Target, a helix-hairpin-helix domain-containing protein from Veillonella: GKRNLESVLDHIDGIGPKRRKALWAHFNSLEAIKQASIDELAKVDSMNYKTAETLYNFFRMSKVVKQDVLQGNKM

Starting antibody Fv: VH: EVQLVESGGGLVQPGGSLRLSCAASGFTYSDYIMHWVRQAPGKGLEWVASILNLDGETSYADSVKGRFTISADTSKNTAYLQMNSLRAEDTAVYYCARVVLKLIGTLLILTNSEYWGQGTLVTVSS VL: DIQMTQSPSSLSASVGDRVTITCRASQSIGNRLAWYQQKPGKAPKLLIYSASTLQSGVPSRFSGSRSGTDFTLTISSLQPEDFATYYCQQFDLTPPFWTFGQGTKVEIK

Folding the sequences together gives this model.
């Protein structure tokens, strides 16, 4: 839930605590943030186009994996 | 020494089927994405299909959707490309490629650790 | 969907020349672009990852840069072993797919 969102956003350069809070306030979920266009992300308070682009592209280079998949694929 | 070896190519008539294999050895990781990429004679590279081994998510190029199926058998460290309803334009050398993924908590991330096989030729001709 | 437009389609150059190959994305992809080298009869070899990061074992004469949606591969001093075809490639994990440019054949004079 919310803890997983904060953990994911910690790995993104340029997305500090202020931007994470603003993203959460605007979208309310990780899925909504992942589905947003670069333009939609850029409209969030404290965000700009470059930071929005970084965030958008990060979600195309990573994937949040459900807990049941992780336990089924344990090494 | 990491190695990928494709097999299963050959001559087949239009409308026929083939199954390609991509056998991997020397890997210690279980998290990866596998791609099939083809190259028609004298032409450029064309991505065909991908599979993420962790959860089985797949993607296909529009040109092969509904005809090709990518799969992976993690226990055999092998990926497959089932090719049905083959056409002349499917004639190509087919490469498999593997990209290593890094898992941090619940986050799976692409790395630049990438490996290719040497290709297998598929010829679709009457 | 994203189109990758690569230019030129071919070029001829002498050993020691500076060679520049460009690739344009039809929309913003950030730095999600790789450059590959392919020699006849061989699998492609990854040269540059994430637009500008040199892959291990690749000579430093190769470099990559980005300006907006325009990407450039530069060979600062062409060597005889650099005769090859070069491809740009946009990559994604979510969903997983690759998109290649059409390639640039570099011929040594």
């Amino acid at each position: 839930g919310k803890r997983n969102l904060e953990s994911v956003l910690d790995h993104i350069d340029g997305i500090g605590p202020k931007r994470r809070k603003a993203l959460w306030a605007h979208f309310n979920s990780l899925e909504a943030i992942k589905q947003a266009s670069i333009d939609e992300l850029a409209k969030v308070d404290s965000m700009n186009y470059k930071t929005a682009e970084t965030l958008y592209n990060f979600f195309r280079m990573s994937k949040v994996v459900k807990q049941d998949v992780l336990q089924g694929n344990k090494m | 020494e990491v190695q990928l070896v494709e097999s299963g190519g050959g001559l087949v008539q239009p409308g026929g089927s083939l199954r390609l294999s991509c056998a991997a050895s020397g890997f210690t990781y279980s998290d990866y994405i596998m791609h099939w990429v083809r190259q028609a004679p004298g032409k450029g590279l064309e991505w065909v299909a991908s599979i993420l081994n962790l959860d089985g998510e797949t993607s296909y190029a529009d040109s092969v959707k509904g005809r090709f199926t990518i799969s992976a058998d993690t226990s055999k460290n092998t990926a497959y490309l089932q090719m049905n309803s083959l056409r002349a334009e499917d004639t190509a050398v087919y490469y498999c490629a593997r990209v290593v993924l890094k898992l941090i908590g619940t986050l799976l991330i692409l790395t630049n650790s990438e490996y290719w096989g040497q290709g297998t030729l598929v010829t679709v001709s009457s | 969907d994203i189109q990758m437009t690569q230019s030129p389609s071919s070029l001829s150059a002498s050993v020691g020349d500076r060679v520049t190959i460009t690739c344009r994305a039809s929309q913003s992809i950030g730095n999600r672009l790789a450059w590959y080298q392919q020699k006849p009869g061989k699998a492609p070899k990854l040269l540059i990852y994430s637009a500008s990061t040199l892959q291990s074992g690749v000579p430093s004469r190769f470099s990559g840069s980005r300006s907006g949606t325009d990407f450039t591969l530069t060979i600062s001093s062409l060597q005889p072993e650099d005769f090859a075809t070069y491809y740009c490639q946009q990559f994604d994990l979510t969903p997983p797919f690759w998109t290649f440019g059409q390639g640039t054949k570099v011929e040594i004079k």

The site centres on a short target strand, Ser62 to Val64, and its flanking helices. CDR-H3 pairs with the backbone from Met61 to Val65, CDR-H2 forms salt bridges with Lys63, and the light-chain loops gather around Arg60 and Met61. Binder residues are marked VH or VL and numbered sequentially along each chain, and unmarked residues are the target's. All structures and binding outcomes are computed, not measured. Each variant is built on the template, the best design so far.

VL T94N may render the binder less potent than the starting design. The CDR-L3 threonine hydrogen-bonds to the backbone of Ser62. The variant cannot be placed reliably on the target, so what the asparagine does instead is unclear.

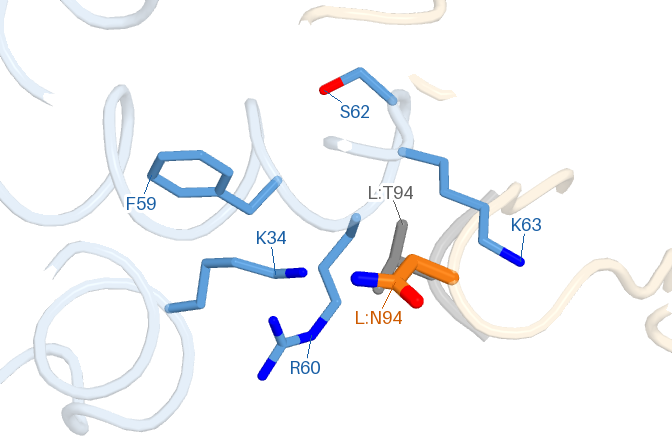
VL T94N near Phe59, Ser62 and Lys63, with the old side chain gray, the new one orange and target residues blue. In every panel, a dashed line is a polar contact in that particular model; some don't hold up in repeat predictions, and the text doesn't count them.

The binder with VH L54F, L107Y and L108K should bind less avidly than the template. VH Leu54 rests against Val65, Val69 and Asn73, VH Leu107 against Val8, His11, Phe58 and Ser62, and VH Leu108 against Val65. Bulk or charge may suit these partly nonpolar patches poorly, but the new pose is uncertain and no change is isolated.

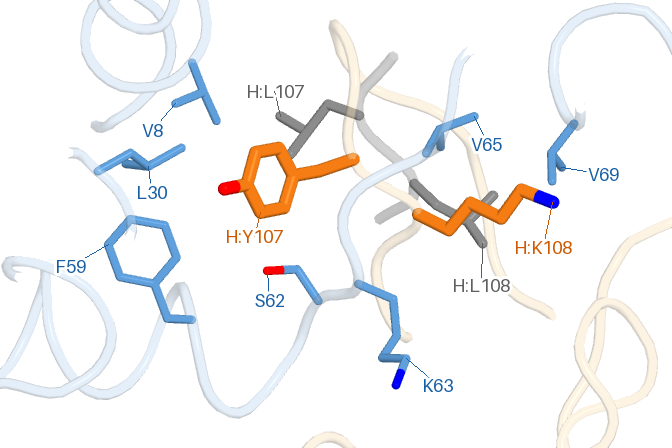
VH L107Y and L108K near Val8, Ser62, Lys63 and Val65.

VL G30N with R32I is likely very detrimental to binding. In CDR-L1, VL Gly30 grazes Glu53 and Asn57, while VL Arg32 hydrogen-bonds to Asn57 and lies against Arg60 and Met61. No dependable pose emerges to explain the loss, and the starting design remains the template.

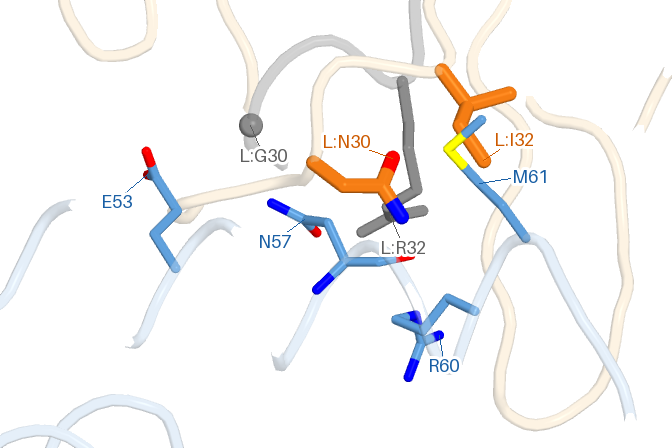
VL G30N and R32I, overlaid on the template's pose, beside Glu53, Asn57, Arg60 and Met61.

VH L103V and G105R with VL R32I may make the binder more potent, and this variant becomes the template. VL Ile32 gives up the hydrogen bond but packs against Asn57, Arg60 and Met61 without putting a positive charge beside Arg60. VH Val103 loosens the contact with Leu70, which VH Arg105 only brushes. Elsewhere, VL Ser28 gains Ile38 and Tyr49. Relief of charge repulsion is a plausible cause, though the changes come together and VL R32I fares badly alongside G30N.

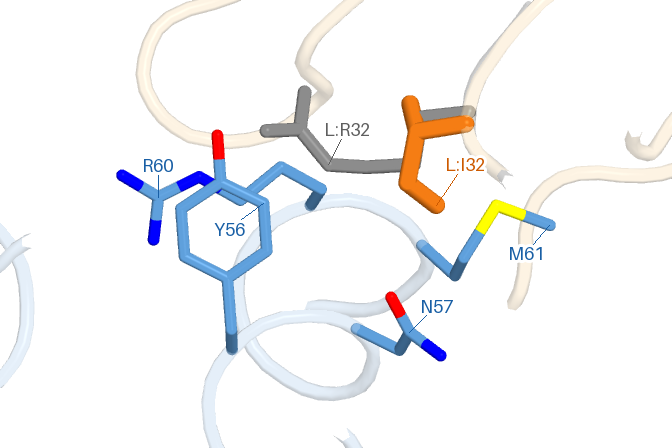
VL R32I beside Asn57, Arg60 and Met61, with the earlier binder overlaid on the variant's pose.

With VL G30K, the binder should bind far less avidly than the template. The glycine sits just within reach of Ile38 and Glu53. Although lysine could in principle pair with that glutamate, the variant has no trustworthy pose. Both variants with a side chain here lose heavily, suggesting that the loop needs glycine's small size or flexibility.

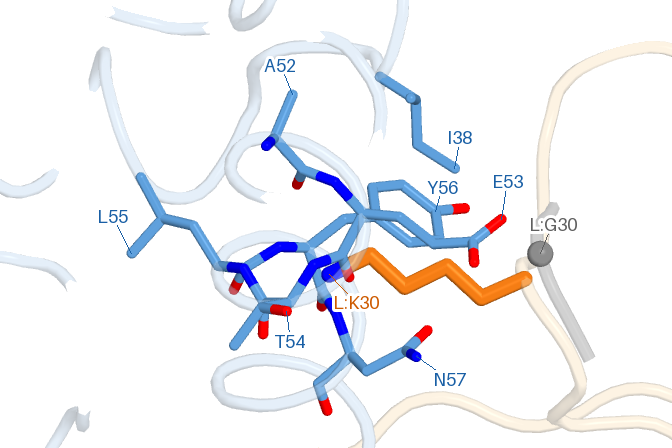
VL G30K, overlaid on the template's pose, near Ile38, Glu53 and Asn57.

VL T94N on the current template is likely highly beneficial for binding, and is carried forward. The threonine now hydrogen-bonds to the Phe59 backbone and touches Lys63. Asparagine keeps both contacts, bonds to the Ser62 backbone, packs against Lys34 and bonds through its own backbone to Gln35. Its amide, both donor and acceptor, suits exposed backbone. The same change is unfavorable in the starting design, so its value appears to depend on the changes adopted since.

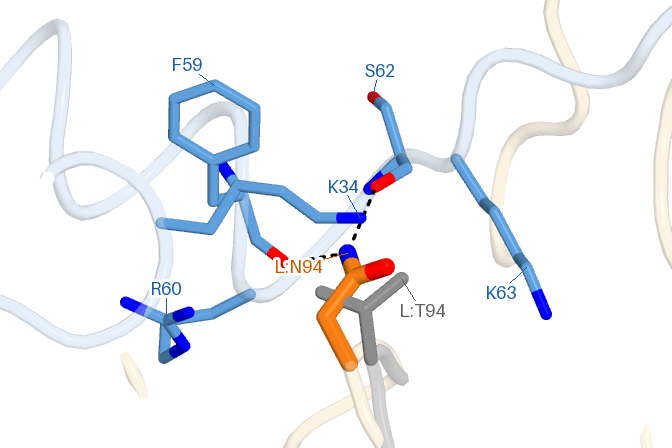
VL T94N among Lys34, Phe59, Ser62 and Lys63.

VL L93G may leave the binder far less potent than the template. Glycine retains the backbone hydrogen bond with Arg60 but loses the leucine's packing across Met61, Ser62 and Lys63. Neighbouring VL Asn94 also loses its bonds to Gln35 and Phe59, so the leucine probably both covers the target and steadies CDR-L3.

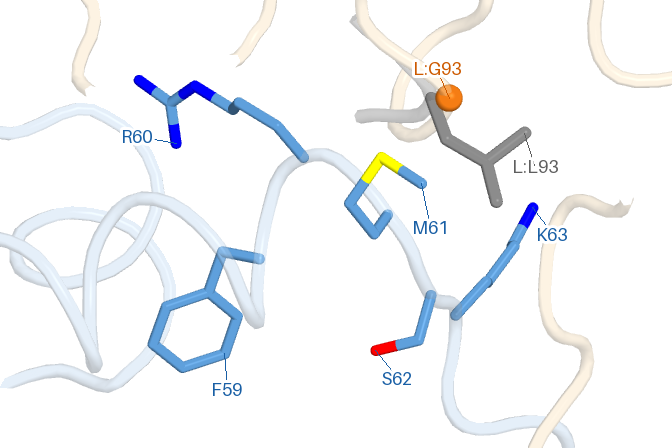
VL L93G beside Arg60, Met61, Ser62 and Lys63.

The binder with VH L107V plus VL N94S and P95K should bind much less avidly. VH Val107 meets Val8 instead of His11, Phe58 and Ser62. VL Ser94 only skims Phe59 and Ser62, without the asparagine's hydrogen bonds, and VL Lys95 finds no steady partner where proline grazed Gln35. The shortened side chains may simply lack reach, but the blame cannot be apportioned.

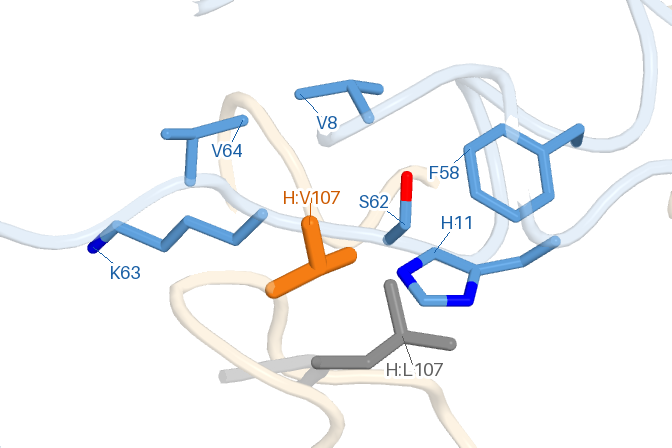
VH L107V near Val8, His11, Phe58 and Ser62.

VL D92I is likely strongly detrimental to binding. Isoleucine still lies against Arg60 but cannot replace the aspartate's salt bridge, and VL Asn94 loses its hydrogen bonds to Gln35, Phe59 and Ser62. The charge pair may help hold the loop in register.

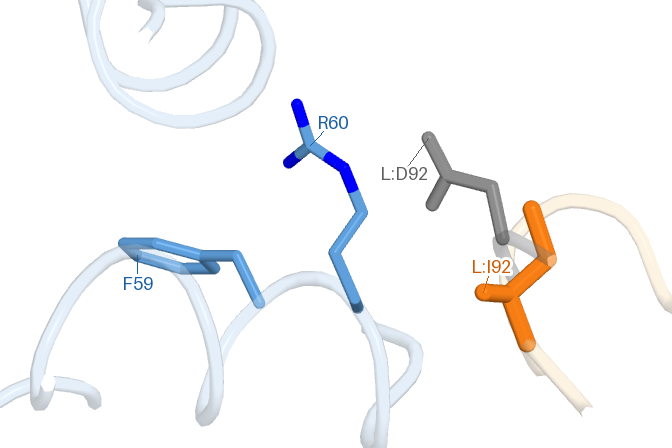
VL D92I beside Phe59 and Arg60.

VH T106L may leave the binder about as potent as the template, which is kept. The backbone hydrogen bond with Val65 persists while the side chain trades Leu70 for Gln67. This CDR-H3 position seems to contribute mainly through its backbone.

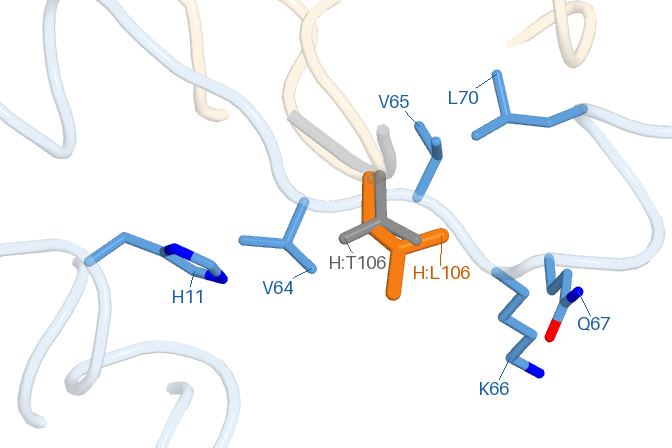
VH T106L near Val65, Gln67 and Leu70.

With VH T106F and VL F91V, the binder should bind less avidly than the template. VH Phe106 keeps the Val65 bond and covers both Gln67 and Leu70. VL Val91, however, hardly reaches Met61, where the phenylalanine packed, and VH Asp55 loses its salt bridge with Lys63. Uncovering the methionine is a reasonable explanation, though neither change is tested alone.

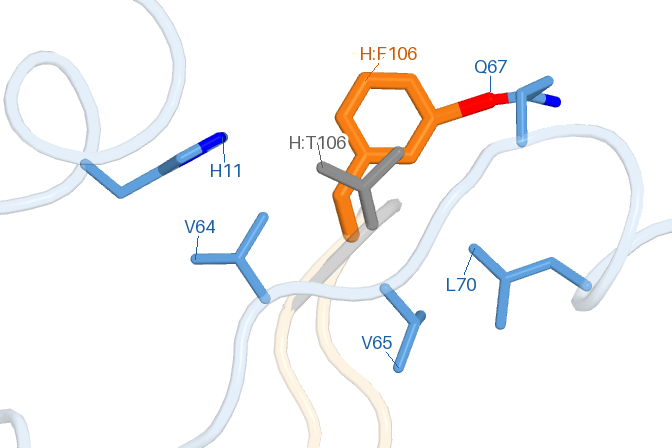
VH T106F near Val65, Gln67 and Leu70.

VL L93E is likely very harmful to binding. Like glycine, glutamate holds the backbone bond with Arg60 but loses the packing from Met61 to Lys63, and VL Asn94 again lets go of Gln35. It forms no salt bridge despite the basic residues nearby, which suggests that this spot needs nonpolar bulk.

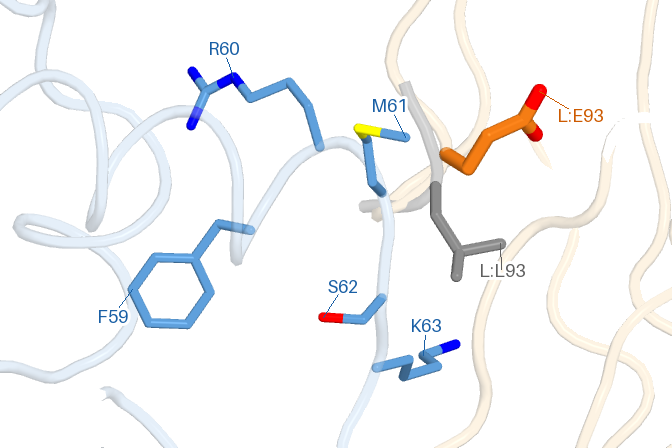
VL L93E beside Arg60, Met61, Ser62 and Lys63.

VL I29F may render the binder much less potent. The isoleucine makes only glancing contact with Ile38, Tyr56 and Asn57. Phenylalanine packs against Tyr56, but VL Ser28 loses Ile38 and VL Asn94 loses Gln35. The ring may win its contact by displacing the surrounding loops.

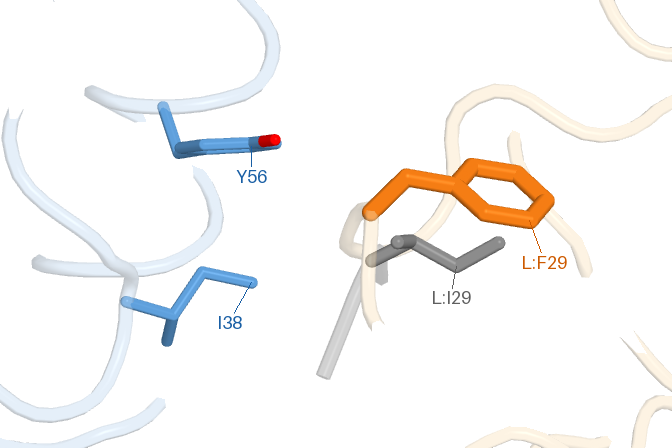
VL I29F beside Ile38 and Tyr56.

The binder with VH R105G and VL F91W should bind more avidly, and becomes the template. The restored VH Gly105 brushes Leu70, as the arginine did. VL Trp91 keeps the phenylalanine's contact with Met61, adds packing against Arg60 and hydrogen-bonds to that residue's backbone. VL Leu93 exchanges its Arg60 backbone bond for packing, and the VH Asp55 salt bridge is lost. The indole's broader face and NH donor plausibly explain the gain, though the reversion may contribute.

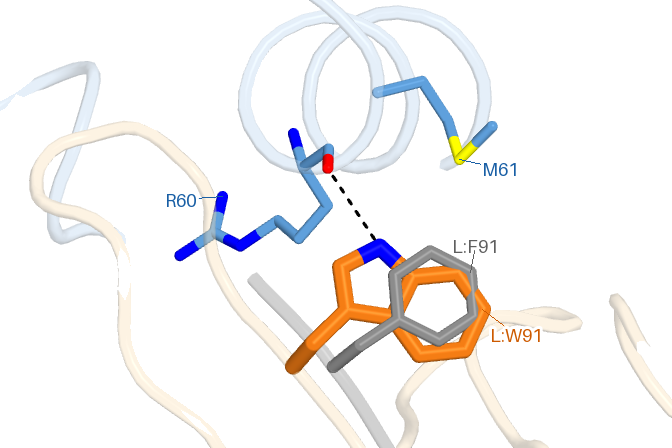
VL F91W beside Arg60 and Met61.

VH L54V with VL L93I is likely neutral for binding, and is not adopted. VH Val54 largely withdraws from the leucine's patch on Val65, Val69 and Asn73, while VL Ile93 covers Arg60 to Lys63 as leucine does. Unless the effects cancel, that CDR-H2 contact matters little and either aliphatic residue serves in CDR-L3.

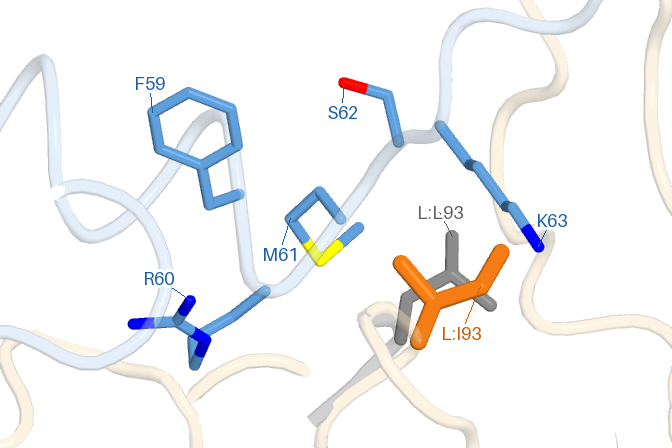
VL L93I beside Arg60, Met61, Ser62 and Lys63.

VH G105S may leave potency about unchanged, so the template stays. Serine, like glycine and arginine, scarcely meets Leu70, consistent with a position at the edge of the interface.

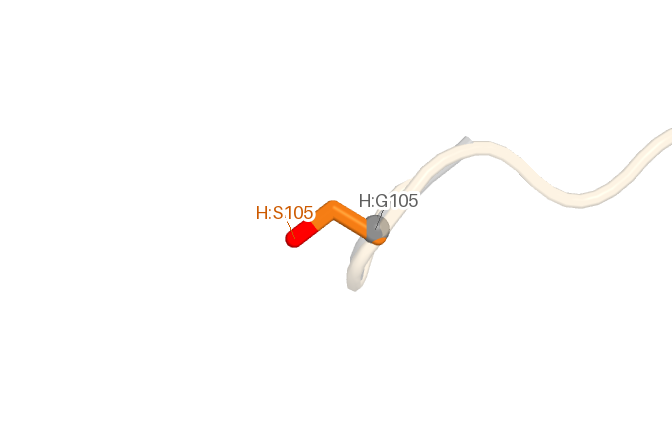
VH G105S, with no target residue close enough to be drawn.

With VL D92N, the binder should bind less avidly than the template. Asparagine has nearly the same shape and still rests on Arg60, but the salt bridge goes, as does the packing of VL Trp91 and VL Leu93 against that arginine. Together with the isoleucine variant, this points to a need for the negative charge itself.

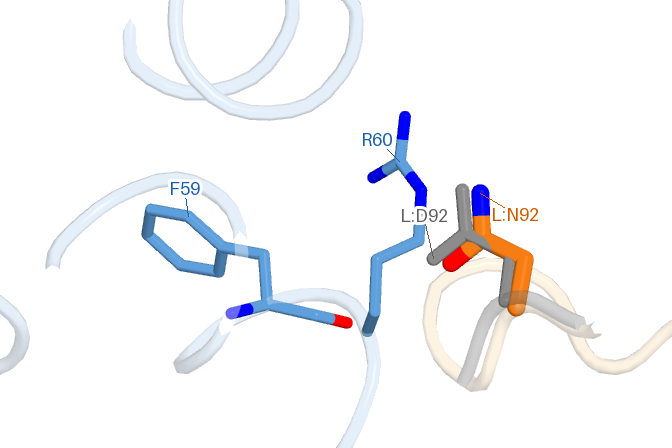
VL D92N beside Phe59 and Arg60.

VH S113D with VL L93I is likely neutral for binding, and the template is retained. Neither serine nor aspartate at VH position 113 has a lasting target contact. VL Ile93 keeps Arg60, Ser62 and Lys63 but loses Met61, apparently at little cost.

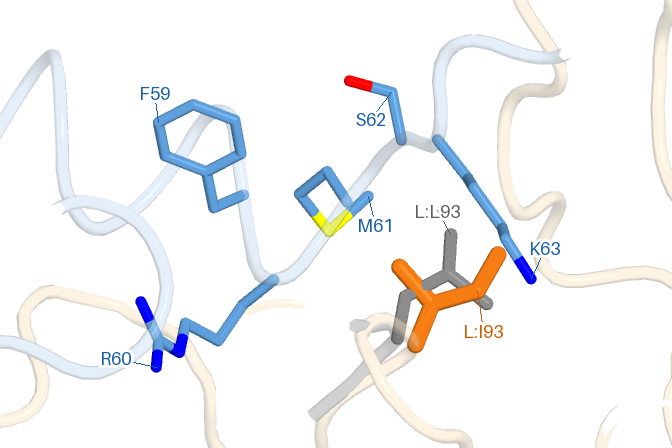
VL L93I near Phe59, Arg60, Ser62 and Lys63.

The best design overall carries VH L103V and VL R32I, F91W and T94N, and is predicted to bind far better than the start, with a confidently modelled interface: VH: EVQLVESGGGLVQPGGSLRLSCAASGFTYSDYIMHWVRQAPGKGLEWVASILNLDGETSYADSVKGRFTISADTSKNTAYLQMNSLRAEDTAVYYCARVVLKVIGTLLILTNSEYWGQGTLVTVSS VL: DIQMTQSPSSLSASVGDRVTITCRASQSIGNILAWYQQKPGKAPKLLIYSASTLQSGVPSRFSGSRSGTDFTLTISSLQPEDFATYYCQQWDLNPPFWTFGQGTKVEIK

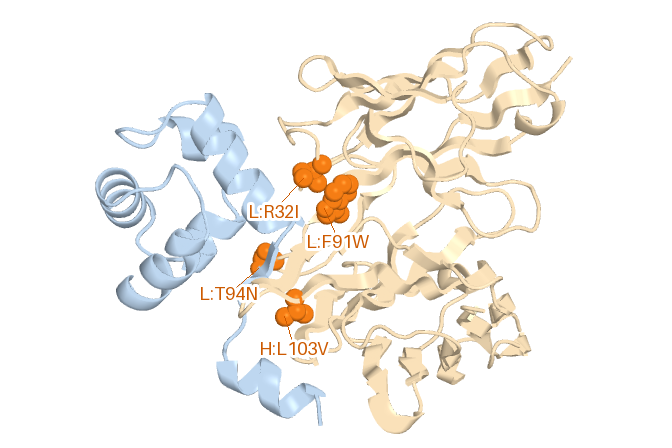
The whole final complex, with the target pale blue, the binder pale orange and side chains that differ from the start as orange spheres.

The predictions favor a binder that pairs with the target's backbone through VH Thr106, VH Leu108 and VH Leu110, and encloses Arg60 and Met61 with the light chain. In VL, they favor a large aromatic at 91, ideally tryptophan, a negative charge at 92, leucine or isoleucine at 93, and asparagine at 94. That asparagine helps only after the set of changes that puts uncharged VL Ile32 beside Arg60. VH Leu107, against His11 and Phe58, and VH Glu57, paired with Lys63, support this core, while VH positions 105 and 113 appear tolerant. The predictions argue against adding a side chain at VL Gly30, enlarging VL Ile29, shrinking the ring at VL position 91, neutralizing VL Asp92, and making VL Leu93 tiny or acidic.